# Mutating a nanobody against a bacterial plasmid stabilization protein

The target is a bacterial plasmid stabilization protein: MLVEYERSFLRDIKAIKDRNIKKDLENLILHVKKADSLHEIGQLKKISGYKDYYRIRIRNYRIGIKLKGETLIFIRVLPRKDIYRYFP

The starting nanobody, numbered sequentially along its chain: QVQLQESGGGLEQPGGSLRLSCATSGVNIIRYIMGWYRQAPGKQRELVATFYIDDDTSYADFVEGRFTISRDNAKNTVYLQMNGLRPEDTAVYYCHALRHHPDGSPDENYWGQGTQVTVSS

The predicted pose of the binder on its target:
Amino acid sequence: MLVEYERSFLRDIKAIKDRNIKKDLENLILHVKKADSLHEIGQLKKISGYKDYYRIRIRNYRIGIKLKGETLIFIRVLPRKDIYRYFP
Amino acid sequence: QVQLQESGGGLEQPGGSLRLSCATSGVNIIRYIMGWYRQAPGKQRELVATFYIDDDTSYADFVEGRFTISRDNAKNTVYLQMNGLRPEDTAVYYCHALRHHPDGSPDENYWGQGTQVTVSS
Repeated sequence: MLVEYERSFLRDIKAIKDRNIKKDLENLILHVKKADSLHEIGQLKKISGYKDYYRIRIRNYRIGIKLKGETLIFIRVLPRKDIYRYFP
Repeated sequence: QVQLQESGGGLEQPGGSLRLSCATSGVNIIRYIMGWYRQAPGKQRELVATFYIDDDTSYADFVEGRFTISRDNAKNTVYLQMNGLRPEDTAVYYCHALRHHPDGSPDENYWGQGTQVTVSS
């Protein structure tokens, strides 16, 4: 699938100190790029109160994404306790 | 006008149970981070439980599996089921609704008036 990254997502990545979270995030992004559909992405969930917004779970982190046409836009990556104060 | 109305507090014995309700009007709670906070006399308000917009939940460590937050979308209501009550759970419990806006509009932040929970020693 096509992917894009918002500046906020790239900034969030830089703030992550846990090397295992960063590794899992890198592996997830590679998997998303190779996937043919949203169905192939594990731990993906639609946010039902918001159109075209999804999250992916990595342990206590959440990745906030938006589907725009055929492109997944990575918006935020934050701990569960924090992400929904800033995302969607 | 947004209103969060807590109910279900009261006096209980240690080991007892209470169910708090937060009936909400003026907004659709499915779009909000819903939470329960508590404040005992002379203490700071502290987070008890959170219901996130992705339907996940989290709890403060002191909850120790005793409380359960839930949401009824049809009734626009959030609950806190409180089991195994202890004297240290005595506090005013507040419902909280928080929403971030994707278009950059200001965040929404609403508090209820609170409901008293008292657990005898």

Every structure, gain and loss described here is computed rather than measured.

1. Does I53T make the binder less sticky toward the target? Yes, far less sticky than the starting reference, the prediction says. In CDR2, binder Ile53 nestles among target Ile47, Tyr50, Tyr84 and Pro88. Threonine yields no reliable bound structure, perhaps because it is too small and polar for this hydrophobic patch.

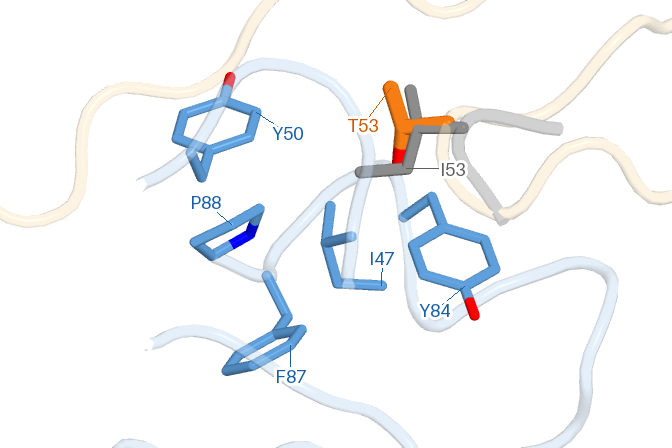
I53T, with the old side chain gray, the new one orange, and target Ile47, Tyr50, Tyr84, Phe87 and Pro88 blue. Here and below, any dashes link polar atoms that lie close in one sampled model; the discussion ignores those that don't recur across predictions.

2. Do R31S and I53D together strengthen, weaken or preserve binding? They weaken it greatly, by this estimate. In CDR1, binder Arg31 lies against target Gly49 and Tyr50 and hydrogen-bonds with them, whereas serine makes no lasting contact. The binder docks differently, its Asp53 trading the hydrophobic patch for salt bridges to target Lys45 and Arg55.

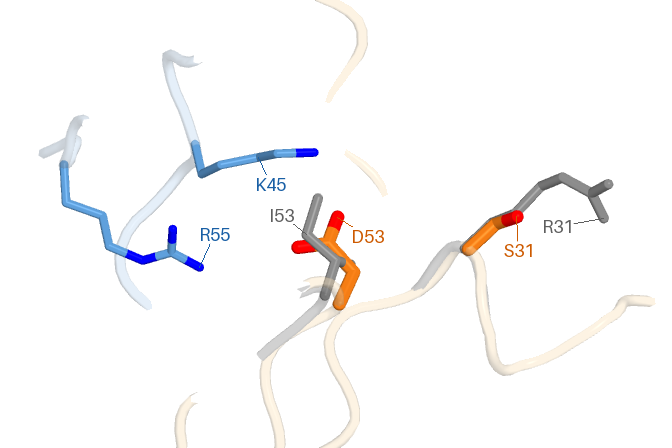
I53D and R31S with target Lys45 and Arg55, the old binder superimposed on the new pose.

3. Is it true that a candidate with I53M and P102V binds about as well as the reference? No, it is predicted to bind far worse. Binder Ile53 and Pro102, in CDR3, both touch target Pro88, and the candidate cannot be placed with confidence. Hydrophobic character alone may not suffice, though either mutation could be responsible.

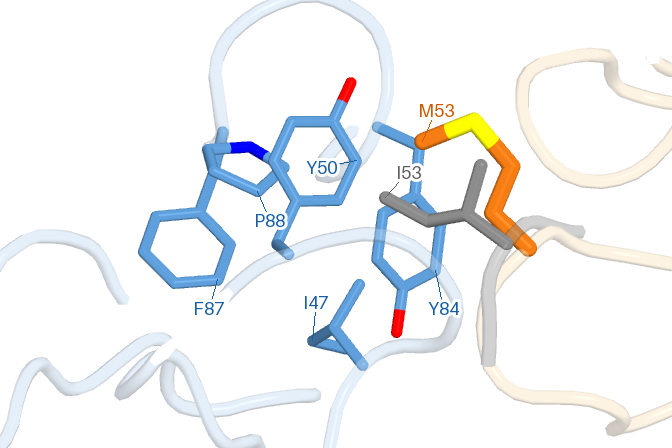
I53M with target Ile47, Tyr50, Tyr84 and Pro88.

4. Does I33V leave binding intact? Yes, and it improves predicted binding. The smaller valine, in CDR1, keeps isoleucine's contact with target Tyr84. Elsewhere, binder Asp54 gains a backbone hydrogen bond to target Lys45, binder His100 swaps a hydrogen bond from the backbone of target Pro88 to that of Arg85, and binder Ile53 leaves target Tyr50. Less bulk may let the loops settle differently. This candidate becomes the reference.

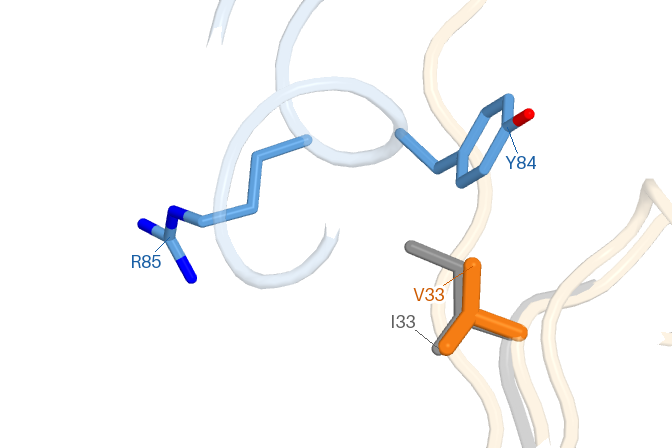
I33V with target Tyr84 and Arg85.

5. Is H100L an upgrade? No, it is a large predicted downgrade. In CDR3, binder His100 rests along target Arg85, Tyr86 and Phe87, hydrogen-bonding to the backbone of Arg85 and Tyr86. Leucine's side chain cannot make such bonds, which may contribute to the lack of a dependable pose.

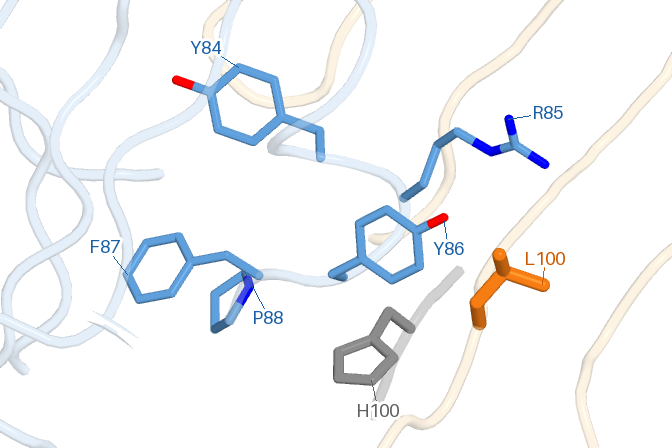
H100L with target Arg85, Tyr86 and Phe87.

6. Following Y52Q and H100L, how does the binder compare with the reference? It is predicted to bind worse. In CDR2, binder Tyr52 touches target Arg80, Lys81 and Tyr84; glutamine keeps Tyr84 and hydrogen-bonds to Arg80's backbone. Binder Leu100 lacks histidine's hydrogen bonds but meets target Tyr86 and Phe87, and its backbone bonds to target Tyr50. Binder Arg31 also loses its hydrogen bonds. Y52Q appears to soften the cost of H100L without erasing it.

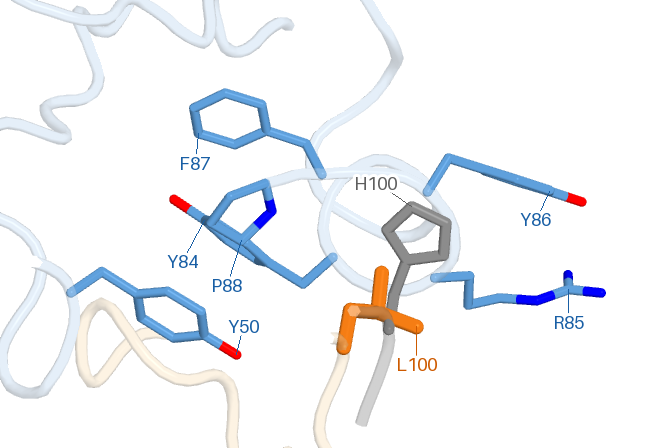
H100L with target Tyr50, Arg85, Tyr86 and Phe87.

7. With D54Y, does the binder become less sticky? Yes, much less in the model. In CDR2, binder Asp54 forms salt bridges with target Arg55 and Arg62 and a hydrogen bond with target Tyr84. Tyrosine removes the charge and adds bulk, a likely reason that no convincing complex emerges.

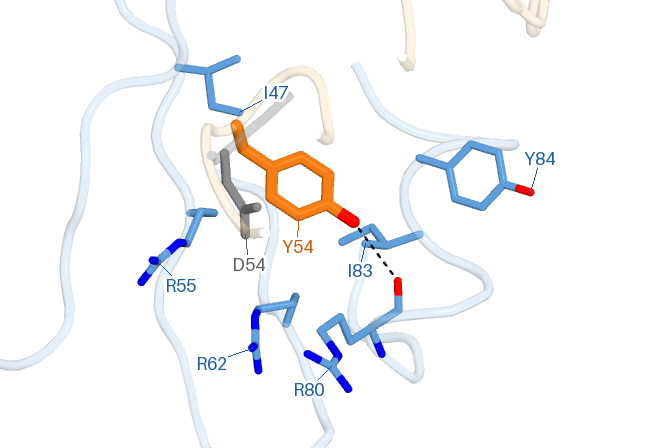
D54Y with target Arg55, Arg62 and Tyr84.

8. What is the best estimate for I53N: stronger, weaker or unchanged binding? Much weaker, as computed. Binder Ile53 sits against target Ile47, Tyr84 and Pro88, while asparagine leaves the binder's placement uncertain. As with threonine, a polar side chain seems poorly suited to this oily surface.

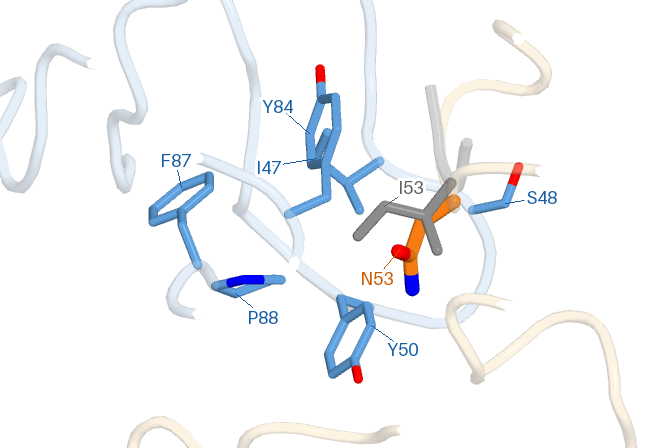
I53N with target Ile47, Tyr84 and Pro88.

9. Do the reference and a candidate with S58N and L98M bind about equally? No, the candidate is expected to bind better. In CDR2, binder Ser58 only grazes target Arg80, whereas the longer asparagine hydrogen-bonds to it and lies against it and Lys81. In CDR3, methionine keeps leucine's contact with target Arg85, and binder Arg99 now leans on target Tyr50. The new hydrogen bond may help, but neither mutation is tested alone. Both join the reference.

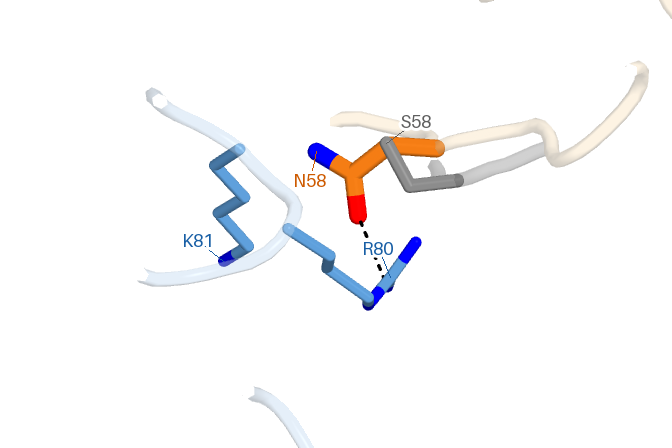
S58N with target Arg80 and Lys81.

10. Does binding survive Y52E intact? No, predicted binding is impaired. Glutamate keeps tyrosine's contact with target Tyr84 but loses Lys81, and binder Arg99 no longer leans on target Tyr50. No salt bridge appears despite the basic residues nearby, suggesting that the ring is more useful here than a negative charge.

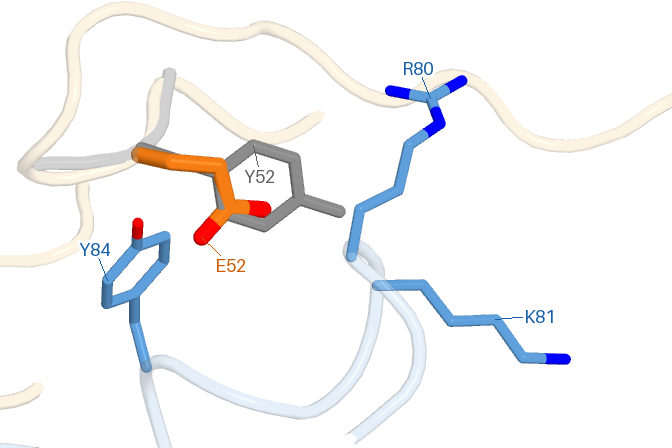
Y52E with target Arg80, Lys81 and Tyr84.

11. Is pairing Y52Q with R99D an upgrade? No, the model makes it a steep downgrade. Binder Tyr52 covers target Lys81 and Tyr84, while binder Arg99 touches and hydrogen-bonds to target Tyr50. A short, oppositely charged aspartate may be a poor substitute for arginine, but the candidate has no trustworthy pose to show what each mutation does.

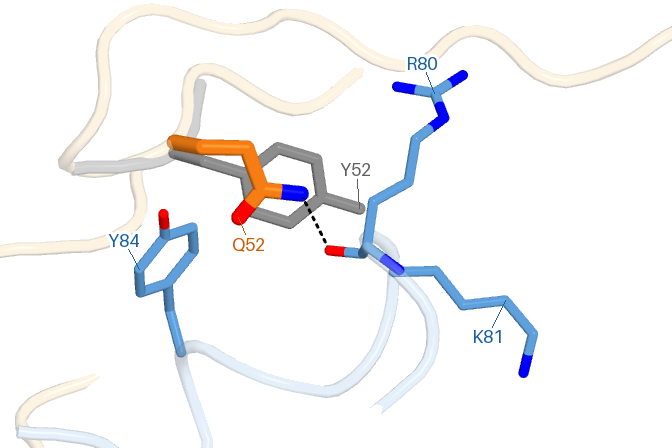
Y52Q with target Arg80, Lys81 and Tyr84.

12. After I30V and Y52H, how does binding compare with the reference? It is computed to be far worse. In CDR1, binder Ile30 rests on target Ser48, whereas valine only brushes Ser48 and Gly49. Binder His52 keeps target Tyr84 but loses Lys81. Both smaller side chains cover less of the target, which may account for the drop.

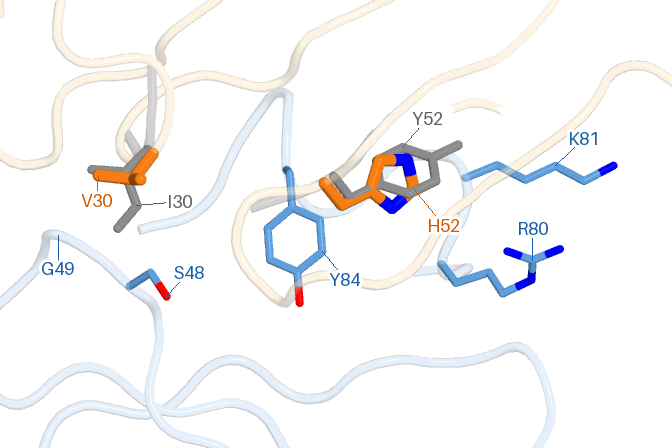
Y52H and I30V with target Ser48, Gly49, Lys81 and Tyr84.

13. Do I53Y and N58H make the binder less sticky? Yes, far less, according to the prediction. Binder Ile53 fits the hydrophobic patch, and binder Asn58 hydrogen-bonds to target Arg80. Rings might crowd either site, but the modelled complex is too uncertain to tell.

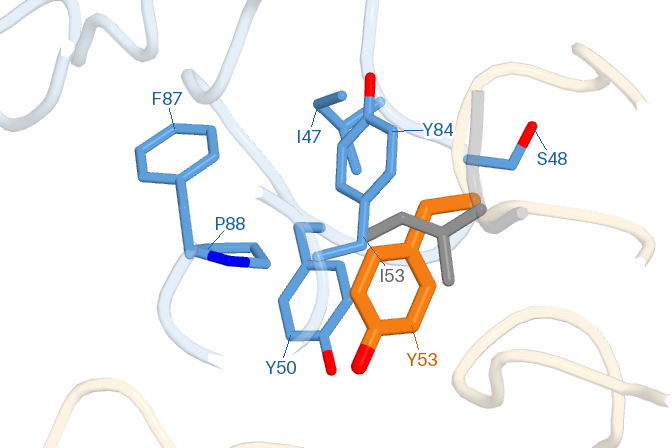
I53Y with target Ile47, Tyr84 and Pro88.

14. Would I30Q with T57W strengthen, weaken or preserve binding? Weaken it, by this estimate. Binder Gln30 replaces isoleucine's packing against target Ser48 with a hydrogen bond. In CDR2, binder position 57 bonds to target Arg80 through its own backbone with either side chain. Binder Arg99 loses its packing with target Tyr50, but the contacts offer no clear explanation.

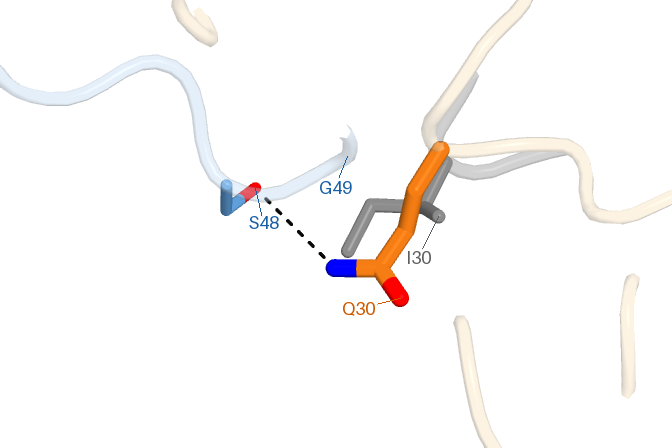
I30Q with target Ser48 and Gly49.

15. Is it true that R31W with R99F matches the reference? No, its predicted binding is far worse. Both binder arginines engage target Tyr50, and binder Arg31 also hydrogen-bonds to the backbone of target Gly49. The aromatic replacements give no credible docking, possibly because they cannot reproduce the arginines' side-chain hydrogen bonds.

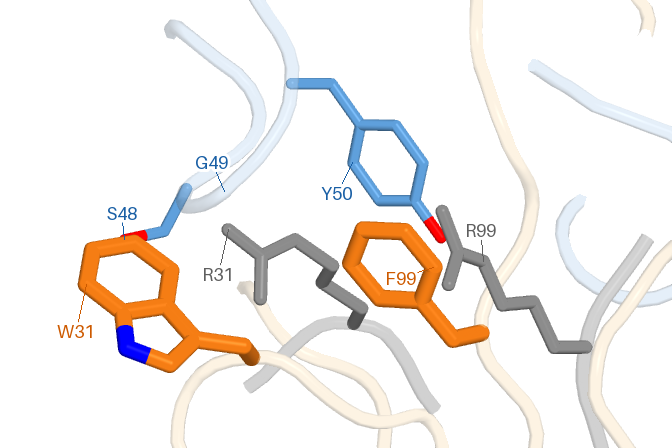
R31W and R99F with target Ser48, Gly49 and Tyr50.

16. Does V33W leave binding intact? No, it severely impairs modelled binding. Tryptophan keeps valine's contact with target Tyr84 and reaches Arg85, while binder Arg99 loses its packing with target Tyr50. Since valine also outperforms isoleucine, bulk here probably disturbs the surrounding fit.

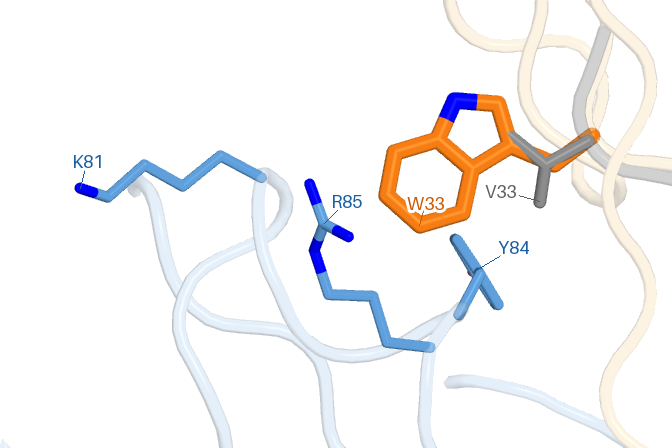
V33W with target Lys81, Tyr84 and Arg85.

The best design is candidate 9, which carries I33V, S58N and L98M. Its interface is modelled with confidence, and it is predicted to bind far better than the start.

Its sequence is: QVQLQESGGGLEQPGGSLRLSCATSGVNIIRYVMGWYRQAPGKQRELVATFYIDDDTNYADFVEGRFTISRDNAKNTVYLQMNGLRPEDTAVYYCHAMRHHPDGSPDENYWGQGTQVTVSS

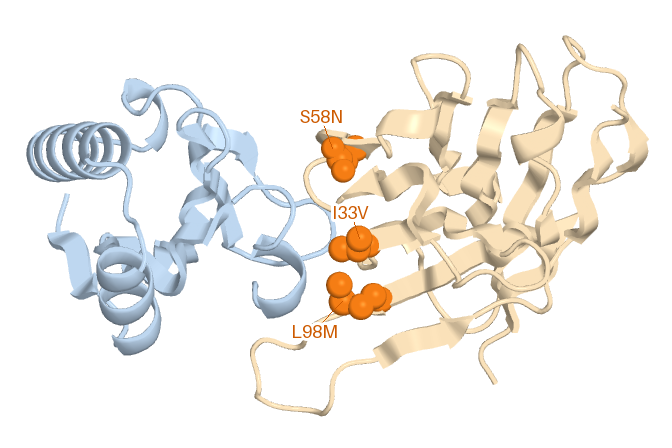
The final complex, with the target pale blue, the binder pale orange and the side chains changed by I33V, S58N and L98M as orange spheres.

The predictions favor a binder whose CDR2 combines a close hydrophobic fit with negative charge. Binder Ile53 meets target Ile47, Tyr84 and Pro88, and binder Tyr52 covers target Lys81 and Tyr84. Binder Asp54 pairs with target Arg55 and Arg62, while the untested binder Asp55 and Asp56 add salt bridges.

Around this core, the favored binder has a small valine at 33, isoleucine at 30, and Asn58 together with Met98. It keeps His100 to hydrogen-bond with the target's backbone, and Arg31 and Arg99 to engage the loop around target Tyr50, although positions 30, 31 and 99 are only tested in paired mutations.

The predictions argue against polar residues at binder position 53, bulk at 33, and giving up Tyr52, Asp54 or His100. An added contact is no guarantee of a better design.